# Editing a minibinder against a bacterial esterase-family protein

The surface this binder covers is made mostly of loops and short stretches of helix, rich in tyrosine and dotted with charged side chains. It belongs to a phospholipase/carboxylesterase/thioesterase domain-containing protein from the bacterial candidate phyla.

The target sequence, which may be a single domain: MASDFPTKKGIHKMTLTLENENMMRYAIYIPKSYSPERAVPLIIALHYGGRVTPYYGKAFLEILIEPALKDLSAIIVAPDCPAGRWDNPKSESAVIQLLDNIKNHYAIDDKKVVLTGFSMGGIGTWYIAARHPELFSAAIPISATASTEDISMIKDIPLYVIHSKDDEVIPYKPVQAIVEQLKSREYPVEIIILNDITHYETYRFVGPLKKAIPWLKKIWER

The starting design, an 85-residue helical minibinder: SEAEALARLVMELRRQESDEIRAAFVAFVRRMGDSIPYREVVKAVTDEYARRLGLGDSPADRADDNAFKIFITNSYYRAQLEAAQ

Folding the sequences together gives this model.
């Protein structure tokens, strides 16, 4: 019998019926050691922009998020963007519905929920984390900027920001300035500045993202 | 060129699921090996994409161009990994 909510290790194609009756595709990574008797961390991963083909989030999960973060032994979900961009109320609502659905069907440690994303998904990471300080223990926006509204709203969620100096689409200096502004408020934020990596080389972010694992573990030990 | 032929194939397949596009890249990589540097393939594919769609400098066109570059760059990398199996 095929399960609607797989527990076998690996990456599975899934769908979620949203409250508006639309179907949202997502990929789920089940860690090797997953057992319903032991709560695990949850990572929600928001893909870069572009024409959203079926399971676009799965491709993102496979190229960056799973290879970087698999050692966390977390469940990882990567939805297809339902509304063109992640930084809007419709996409925000869909991410929250996905989060709730996963918590209802898997043993998730509510104190270890992480939001991450790249480019458009990193912009979405800022947007959603700023509006839901109670839902996430950490946020990791990659190759992305935040709006002035996001900066004014963000609270309680530690941030791990990753950006390349050589990003030709989203310049790093404004992102660095945002982080400096947050640090001046004593906000818990780290920024990792990379060199020689273009905006388009998403796979080259695997190593840098993997280095967030010790940082996450420190956050979770608090 | 082989890279331009691949670009046309990818554009034909893009409306389909990404698995079909990935399979096309794997087949291409297995056939070509390292005979063409990947940056030349990516450039040729992205230039062909922009030319065929008539992409200009509007914010929407730039966003579409950037997303396609991300897709192609990462698809080629994945194809190289799969072809090495």
């Amino acid at each position: 019998m095929a399960s609607d909510f797989p527990t076998k290790k690996g990456i599975h194609k899934m769908t979620l019926t949203l409250e508006n009756e639309n179907m949202m595709r997502y990929a789920i990574y089940i860690p090797k050691s997953y057992s319903p008797e032991r709560a695990v961390p949850l990572i929600i991963a928001l893909h870069y922009g572009g024409r959203v083909t079926p399971y676009y989030g799965k491709a993102f999960l496979e190229i960056l998020i799973e290879p970087a973060l698999k050692d966390l032994s977390a469940i990882i979900v990567a939805p297809d963007c339902p509304a063109g961009r992640w930084d809007n109320p419709k996409s925000e609502s869909a991410v929250i519905q996905l989060l709730d659905n996963i918590k209802n069907h898997y043993a998730i440690d509510d104190k270890k929920v992480v939001l991450t994303g790249f480019s458009m998904g990193g912009i979405g990471t800022w947007y959603i984390a700023a509006r839901h300080p109670e839902l996430f223990s950490a946020a990791i926006p990659i190759s992305a900027t935040a709006s002035t509204e996001d900066i004014s709203m963000i609270k309680d969620i530690p941030l791990y920001v990753i950006h390349s100096k050589d990003d030709e689409v989203i310049p790093y200096k404004p992102v660095q300035a945002i982080v400096e502004q947050l640090k001046s408020r004593e906000y818990p934020v780290e920024i990792i500045i990379l060199n020689d990596i273009t905006h388009y080389e998403t796979y080259r972010f695997v190593g840098p993202l993997k280095k967030a694992i010790p940082w996450l573990k420190k956050i979770w030990e608090r | 060129s082989e890279a331009e032929a691949l670009a046309r194939l990818v554009m034909e397949l893009r409306r389909q699921e990404s698995d079909e596009i990935r399979a096309a890249f794997v087949a291409f990589v297995r056939r070509m090996g390292d005979s063409i540097p990947y940056r030349e393939v990516v450039k040729a594919v992205t230039d062909e994409y922009a030319r065929r769609l008539g992409l200009g400098d509007s914010p929407a066109d730039r966003a579409d161009d950037n997303a396609f570059k991300i897709f192609i760059t990462n698809s080629y990398y994945r194809a190289q990994l799969e072809a090495a199996q």

Every structure and binding effect described here is a computed prediction, not a measurement.

The binder's fourth helix makes most of the starting contacts, lying across target Y48, I63 and the stretch from H199 to Y203. Each round changes the best design so far, called the current lead, and is judged against it.

## Round 1: Q85R

What does arginine do at the binder's last position? Predicted binding is improved, and Q85R is carried forward. Neither side chain holds a steady contact with the target. Binder A67 gains contact with target G49, but that hardly explains the effect of a change at the tail.

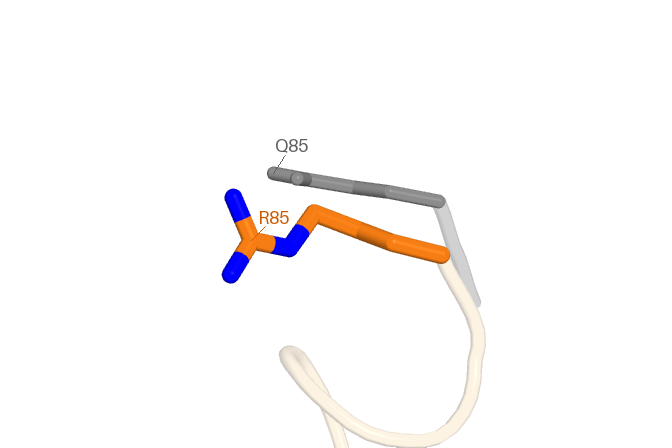
Q85R, with no target residue near enough to draw; close-ups show old side chains in gray, new ones in orange and target residues in blue. Each close-up shows one of several predicted models, with close polar atoms joined by dashes; the text goes by what most predictions agree on, which may be fewer bonds.

## Round 2: R15Y and I70V

How does a loop tyrosine fare alongside a smaller side chain in helix 4? The pair is predicted to bind worse and is dropped. Binder R15 has no stable contact, while I70 rests against target Y48, H199 and Y200. Valine might fill that space less well, but the variant cannot be placed reliably and either change could be responsible.

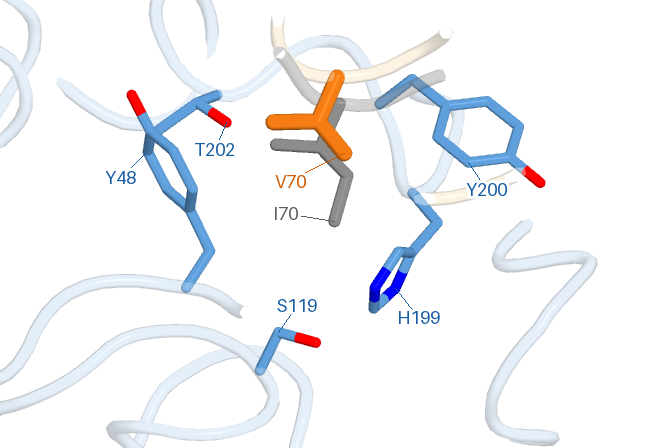
I70V with target Y48, H199, Y200 and their neighbors.

## Round 3: D64E

Does lengthening an acid in helix 4 matter? Predicted binding is essentially unchanged, so the current lead stays. Neither acid engages the target steadily. Other contacts shuffle: binder R39 gains a hydrogen bond to the backbone of target D196, while binder I70 loses touch with target H199.

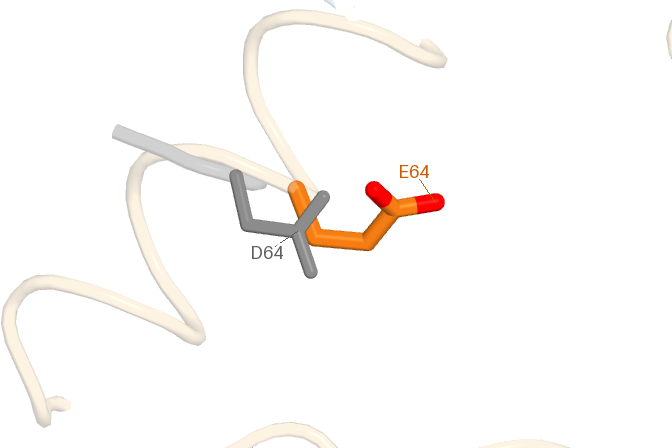
D64E, with no target residue within drawing range.

## Round 4: F71R

What happens when an aromatic in helix 4 becomes arginine? The modelled interaction gets weaker, and the change is set aside. Binder F71 lies against target Y56, ring beside ring. Arginine gives up that pairing, though with no dependable pose its own contacts are unknown.

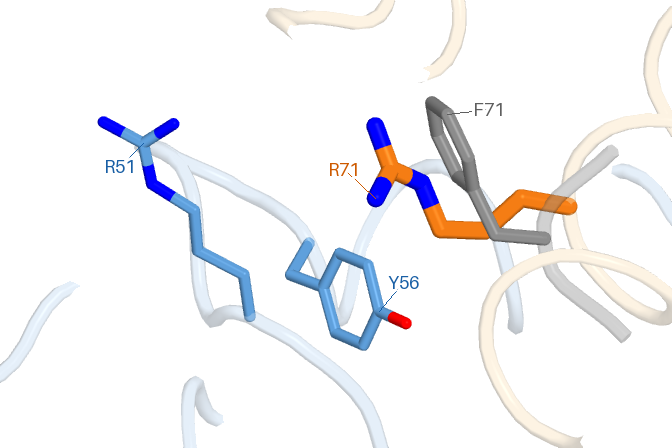
F71R near target R51 and Y56.

## Round 5: R39Y, T73G and N74F

How do these changes in helices 3 and 4 add up? Predicted affinity decreases sharply, no trustworthy pose emerges, and none is kept. Binder R39 has no steady contact here, but T73 sits against target Y200 and E201. Binder N74 hydrogen-bonds to target T202 and to the backbone of Y200, T202 and Y203. Phenylalanine cannot make those bonds and glycine tends to destabilize helices, so both are suspects.

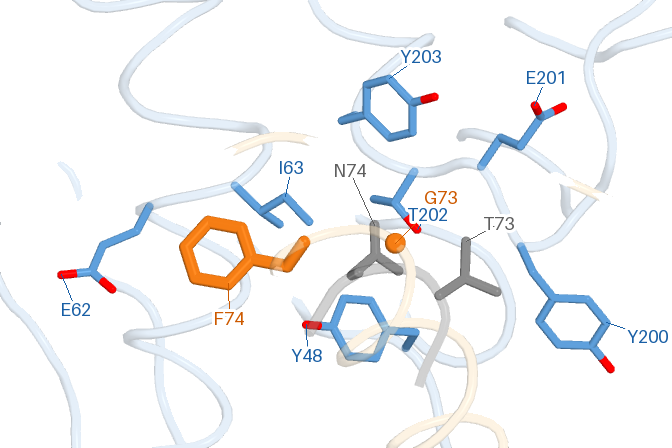
N74F and T73G with target residues including I63 and Y200 to Y203.

## Round 6: A60S and F71R

What does F71R do in the company of A60S? This design is expected to be a much stronger binder and becomes the current lead. Position 60 has no steady target contact as alanine or serine. Binder R71 only grazes target Y48, T53 and Y56, and binder E17 gains contact with target P54.

A60S is all that separates this from round 4, so serine matters when arginine is present. It may adjust the start of helix 4, but it is never tried alone.

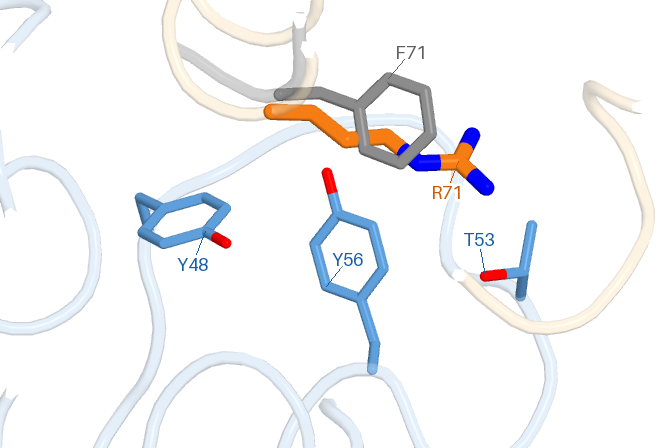
F71R with target Y48, T53 and Y56.

## Round 7: I70V

What does valine at 70 do by itself? Predicted binding is reduced, so isoleucine stays. Binder V70 still meets target Y48 and Y200 but no longer reaches H199, and binder T73 slips off target E201. Isoleucine's extra carbon seems to help fill this aromatic pocket.

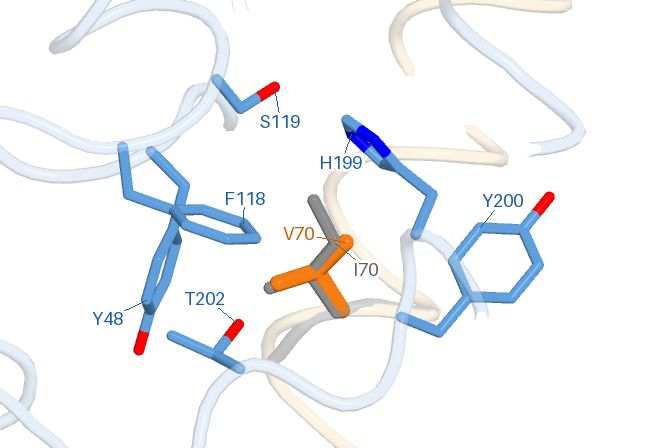
I70V among target residues including Y48, F118, H199 and Y200.

## Round 8: D64E and S75T

How do two conservative changes in helix 4 combine? They are predicted to bind far worse and are discarded. In the current lead, binder D64 forms a salt bridge with target R51, which E64 here only brushes. Binder E17 also loses target K13 and P54. Position 75 has no steady contact either way, though branched threonine could disturb the helix.

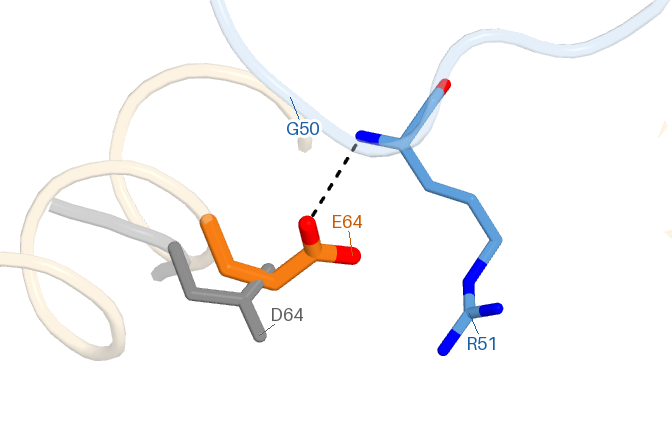
D64E beside target G50 and R51.

## Round 9: I70S

How does a small polar residue fare at 70? The modelled interaction gets much weaker, and the current lead stands. The variant has no reliable pose. Serine removes most of the hydrocarbon that meets target Y48, H199 and Y200, so the result fits round 7: this pocket appears to need nonpolar bulk.

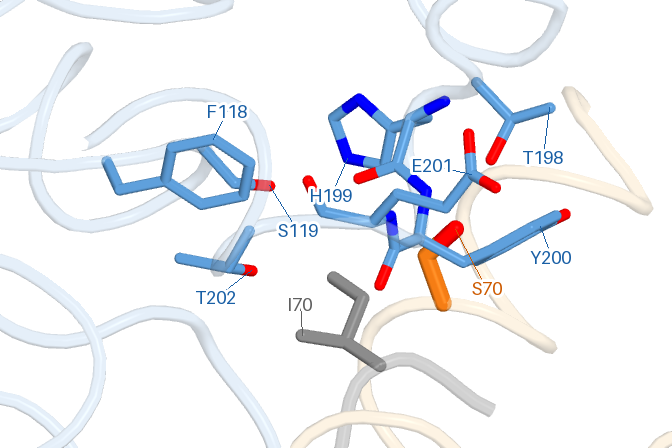
I70S, overlaid on the earlier design's pose, with target residues including F118, H199 and Y200.

## Round 10: Y49W, R71L and N74R

What comes of one change in helix 3 and two in helix 4? Predicted affinity decreases steeply, leaving no credible pose, and all are dropped. Binder Y49 hydrogen-bonds to target R51, and tryptophan lacks its hydroxyl. Leucine replaces the lightly engaged R71, while arginine is probably too long to reproduce N74's bonds to the target backbone. Their shares cannot be separated.

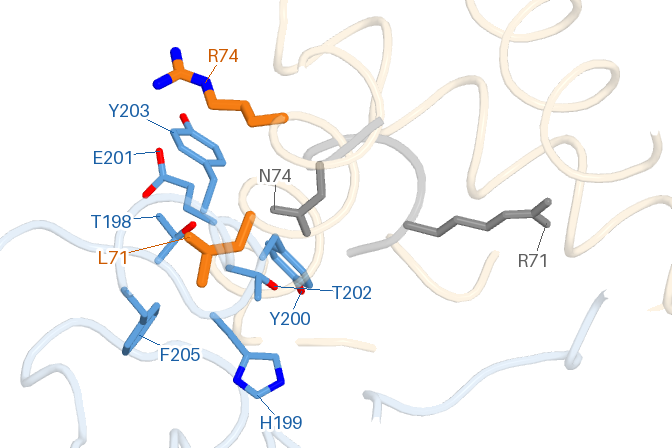
N74R and R71L, overlaid on the earlier design's pose, with target T198 to Y203 and F205.

## Round 11: D47S, D64E and S75T

What if D47S, in helix 3, joins the pair from round 8? The result is expected to be a far weaker binder than the current lead and is not kept. Binder positions 47 and 75 have no steady target contact before or after. Target R51 loses both its salt bridge to position 64 and its hydrogen bond to binder Y49, and binder E17 parts from target K13.

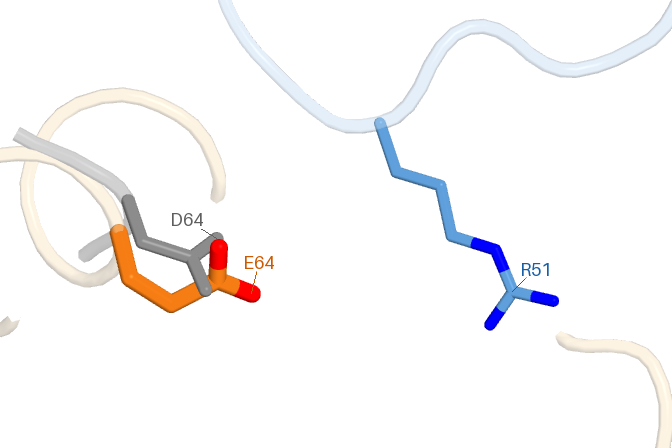
D64E and target R51.

## Round 12: D47S and S75T

And the same set with D64 left in place? Predicted binding is greatly reduced, the pose is uncertain, and the current lead remains. Neither original residue holds a target contact, so the interface offers no direct explanation. S75T is common to rounds 8, 11 and 12, which casts suspicion on it without isolating it.

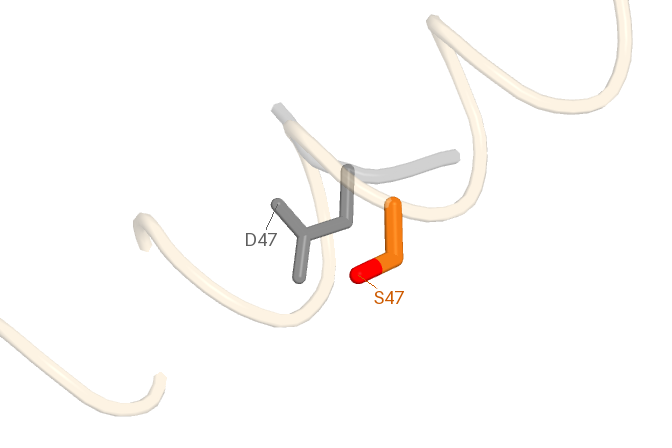
D47S, overlaid on the earlier design's pose, with no target residue close enough to show.

## Round 13: N66Y

What does an aromatic ring do at 66 in helix 4? It is predicted to bind much worse, so asparagine stays. Binder N66 nestles against target V169 and Y200 and hydrogen-bonds to the latter. Tyrosine may be too large for that spot, although no firm pose is available to confirm it.

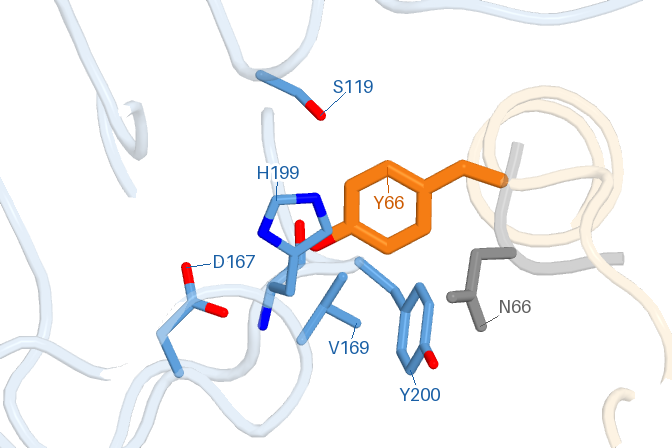
N66Y, overlaid on the earlier design's pose, with target residues including V169, H199 and Y200.

## Round 14: N74L and R78K

How do leucine and lysine fare late in helix 4? The modelled interaction gets far weaker, with no convincing pose, and both are left behind. Leucine is close to binder N74 in size but lacks the amide that bonds to the target's Y200 to Y203 stretch. Lysine keeps the charge of binder R78, which pairs with target E62 and leans on I63, but has a shorter reach. Either could contribute.

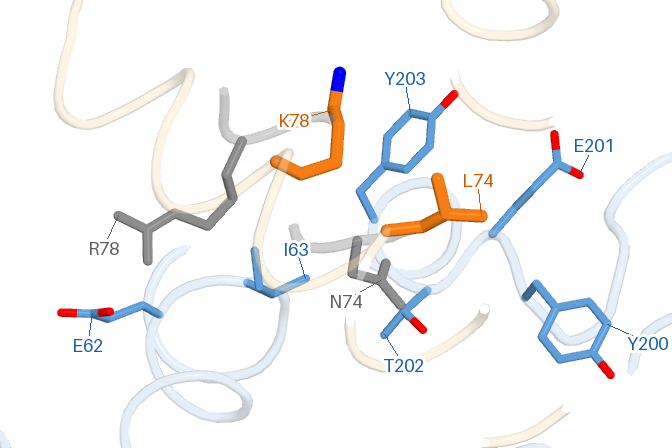
N74L and R78K with target E62, I63 and Y200 to Y203.

## Round 15: Q16S

Does side-chain length matter in the loop after helix 1? Predicted affinity decreases markedly, and Q16 is retained. Glutamine and serine both make a backbone hydrogen bond with target T53, so the contacts do not explain the loss.

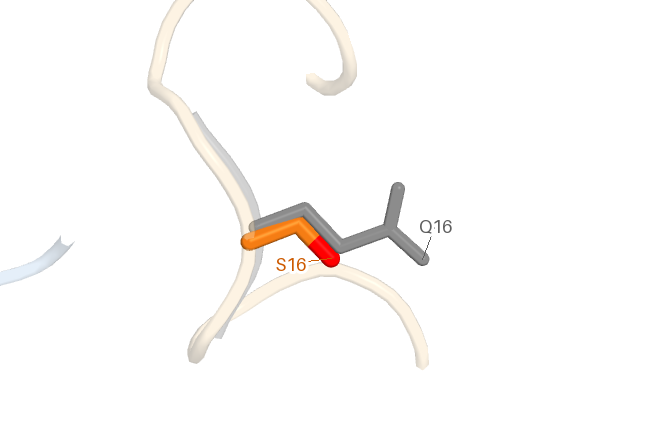
Q16S, with no target residue near enough to appear.

## Round 16: Y38T, R39S and R52Q

What happens when several helix 3 side chains shrink? This variant is expected to be a much weaker binder and goes no further. Binder Y38 hydrogen-bonds to target E201, a contact the shorter threonine does not make. Positions 39 and 52 have no steady contact in either design, making Y38T the most visible suspect, though an unproven one.

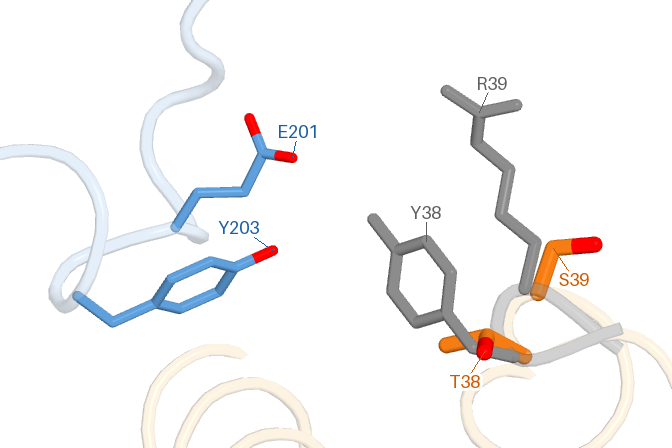
Y38T and R39S near target E201 and Y203.

## Round 17: D19E and R78K

What is the effect of two changes that preserve charge, in helices 2 and 4? Predicted binding is heavily reduced, and the current lead holds. Binder D19 forms a salt bridge with target K58 that E19 does not. Binder K78 still touches target I63 but loses arginine's bridge to E62. These pairings seem to depend on geometry as well as charge.

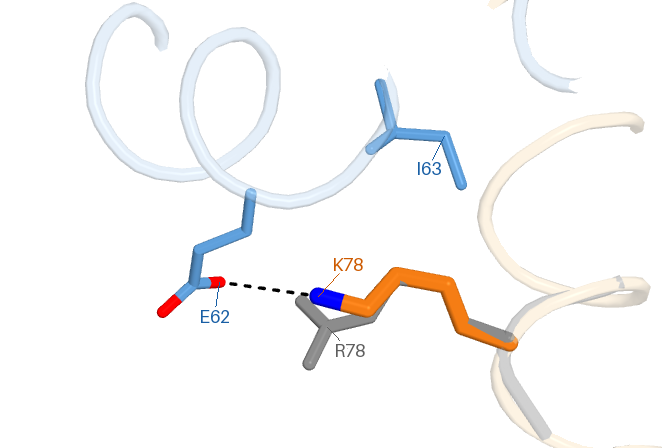
R78K with target E62 and I63.

## Round 18: L9E, R39S and D64E

How does D64E fare with changes in helices 1 and 3? Predicted affinity increases, and all three are carried forward. Binder positions 9 and 39 have no steady target contact before or after. Binder E64 keeps the salt bridge to target R51 and also lies against it, while binder Y49 loses its bond to R51. Binder R71 gains a hydrogen bond to target T53. Given the mixed history of D64E, the credit belongs to the combination.

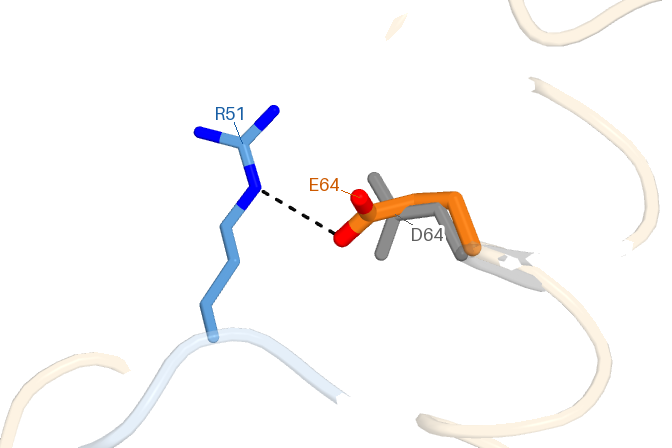
D64E next to target R51.

## The final design

The best design overall comes from round 18 and carries L9E, R39S, A60S, D64E, F71R and Q85R. It is predicted to bind far better than the start, with a confidently modelled interface.

Its sequence: SEAEALAREVMELRRQESDEIRAAFVAFVRRMGDSIPYSEVVKAVTDEYARRLGLGDSPSDRAEDNAFKIRITNSYYRAQLEAAR

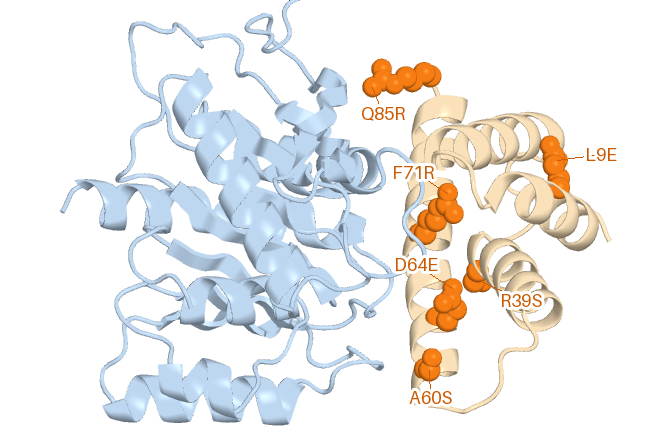
The final complex, with the target in pale blue, the binder in pale orange and side chains that differ from the start as orange spheres.

## What this target wants

The predictions favor keeping the center of helix 4 intact. Binder position 70 wants isoleucine's nonpolar bulk against target Y48, F118, H199 and Y200, and position 66 wants a compact hydrogen-bonding side chain beside Y200. Asparagine suits 74, where it bonds to the target backbone, and every variant replacing it is predicted to bind far worse, though each carries other changes. Binder K69, T73 and Y77 complete this face.

Around that center, the models favor well-fitted charge pairs: binder E17 with target K13, D19 with K58, an acid at 64 with R51, and R78 with E62. Glutamine is preferred at 16, and arginine at 71 does well only alongside S60.

The predictions argue against shrinking I70 or putting tyrosine at 66, and more tentatively against S75T, R78K and Y38T. They also discourage treating conservative changes or residues outside the interface as harmless, since the same change can fare very differently depending on what accompanies it.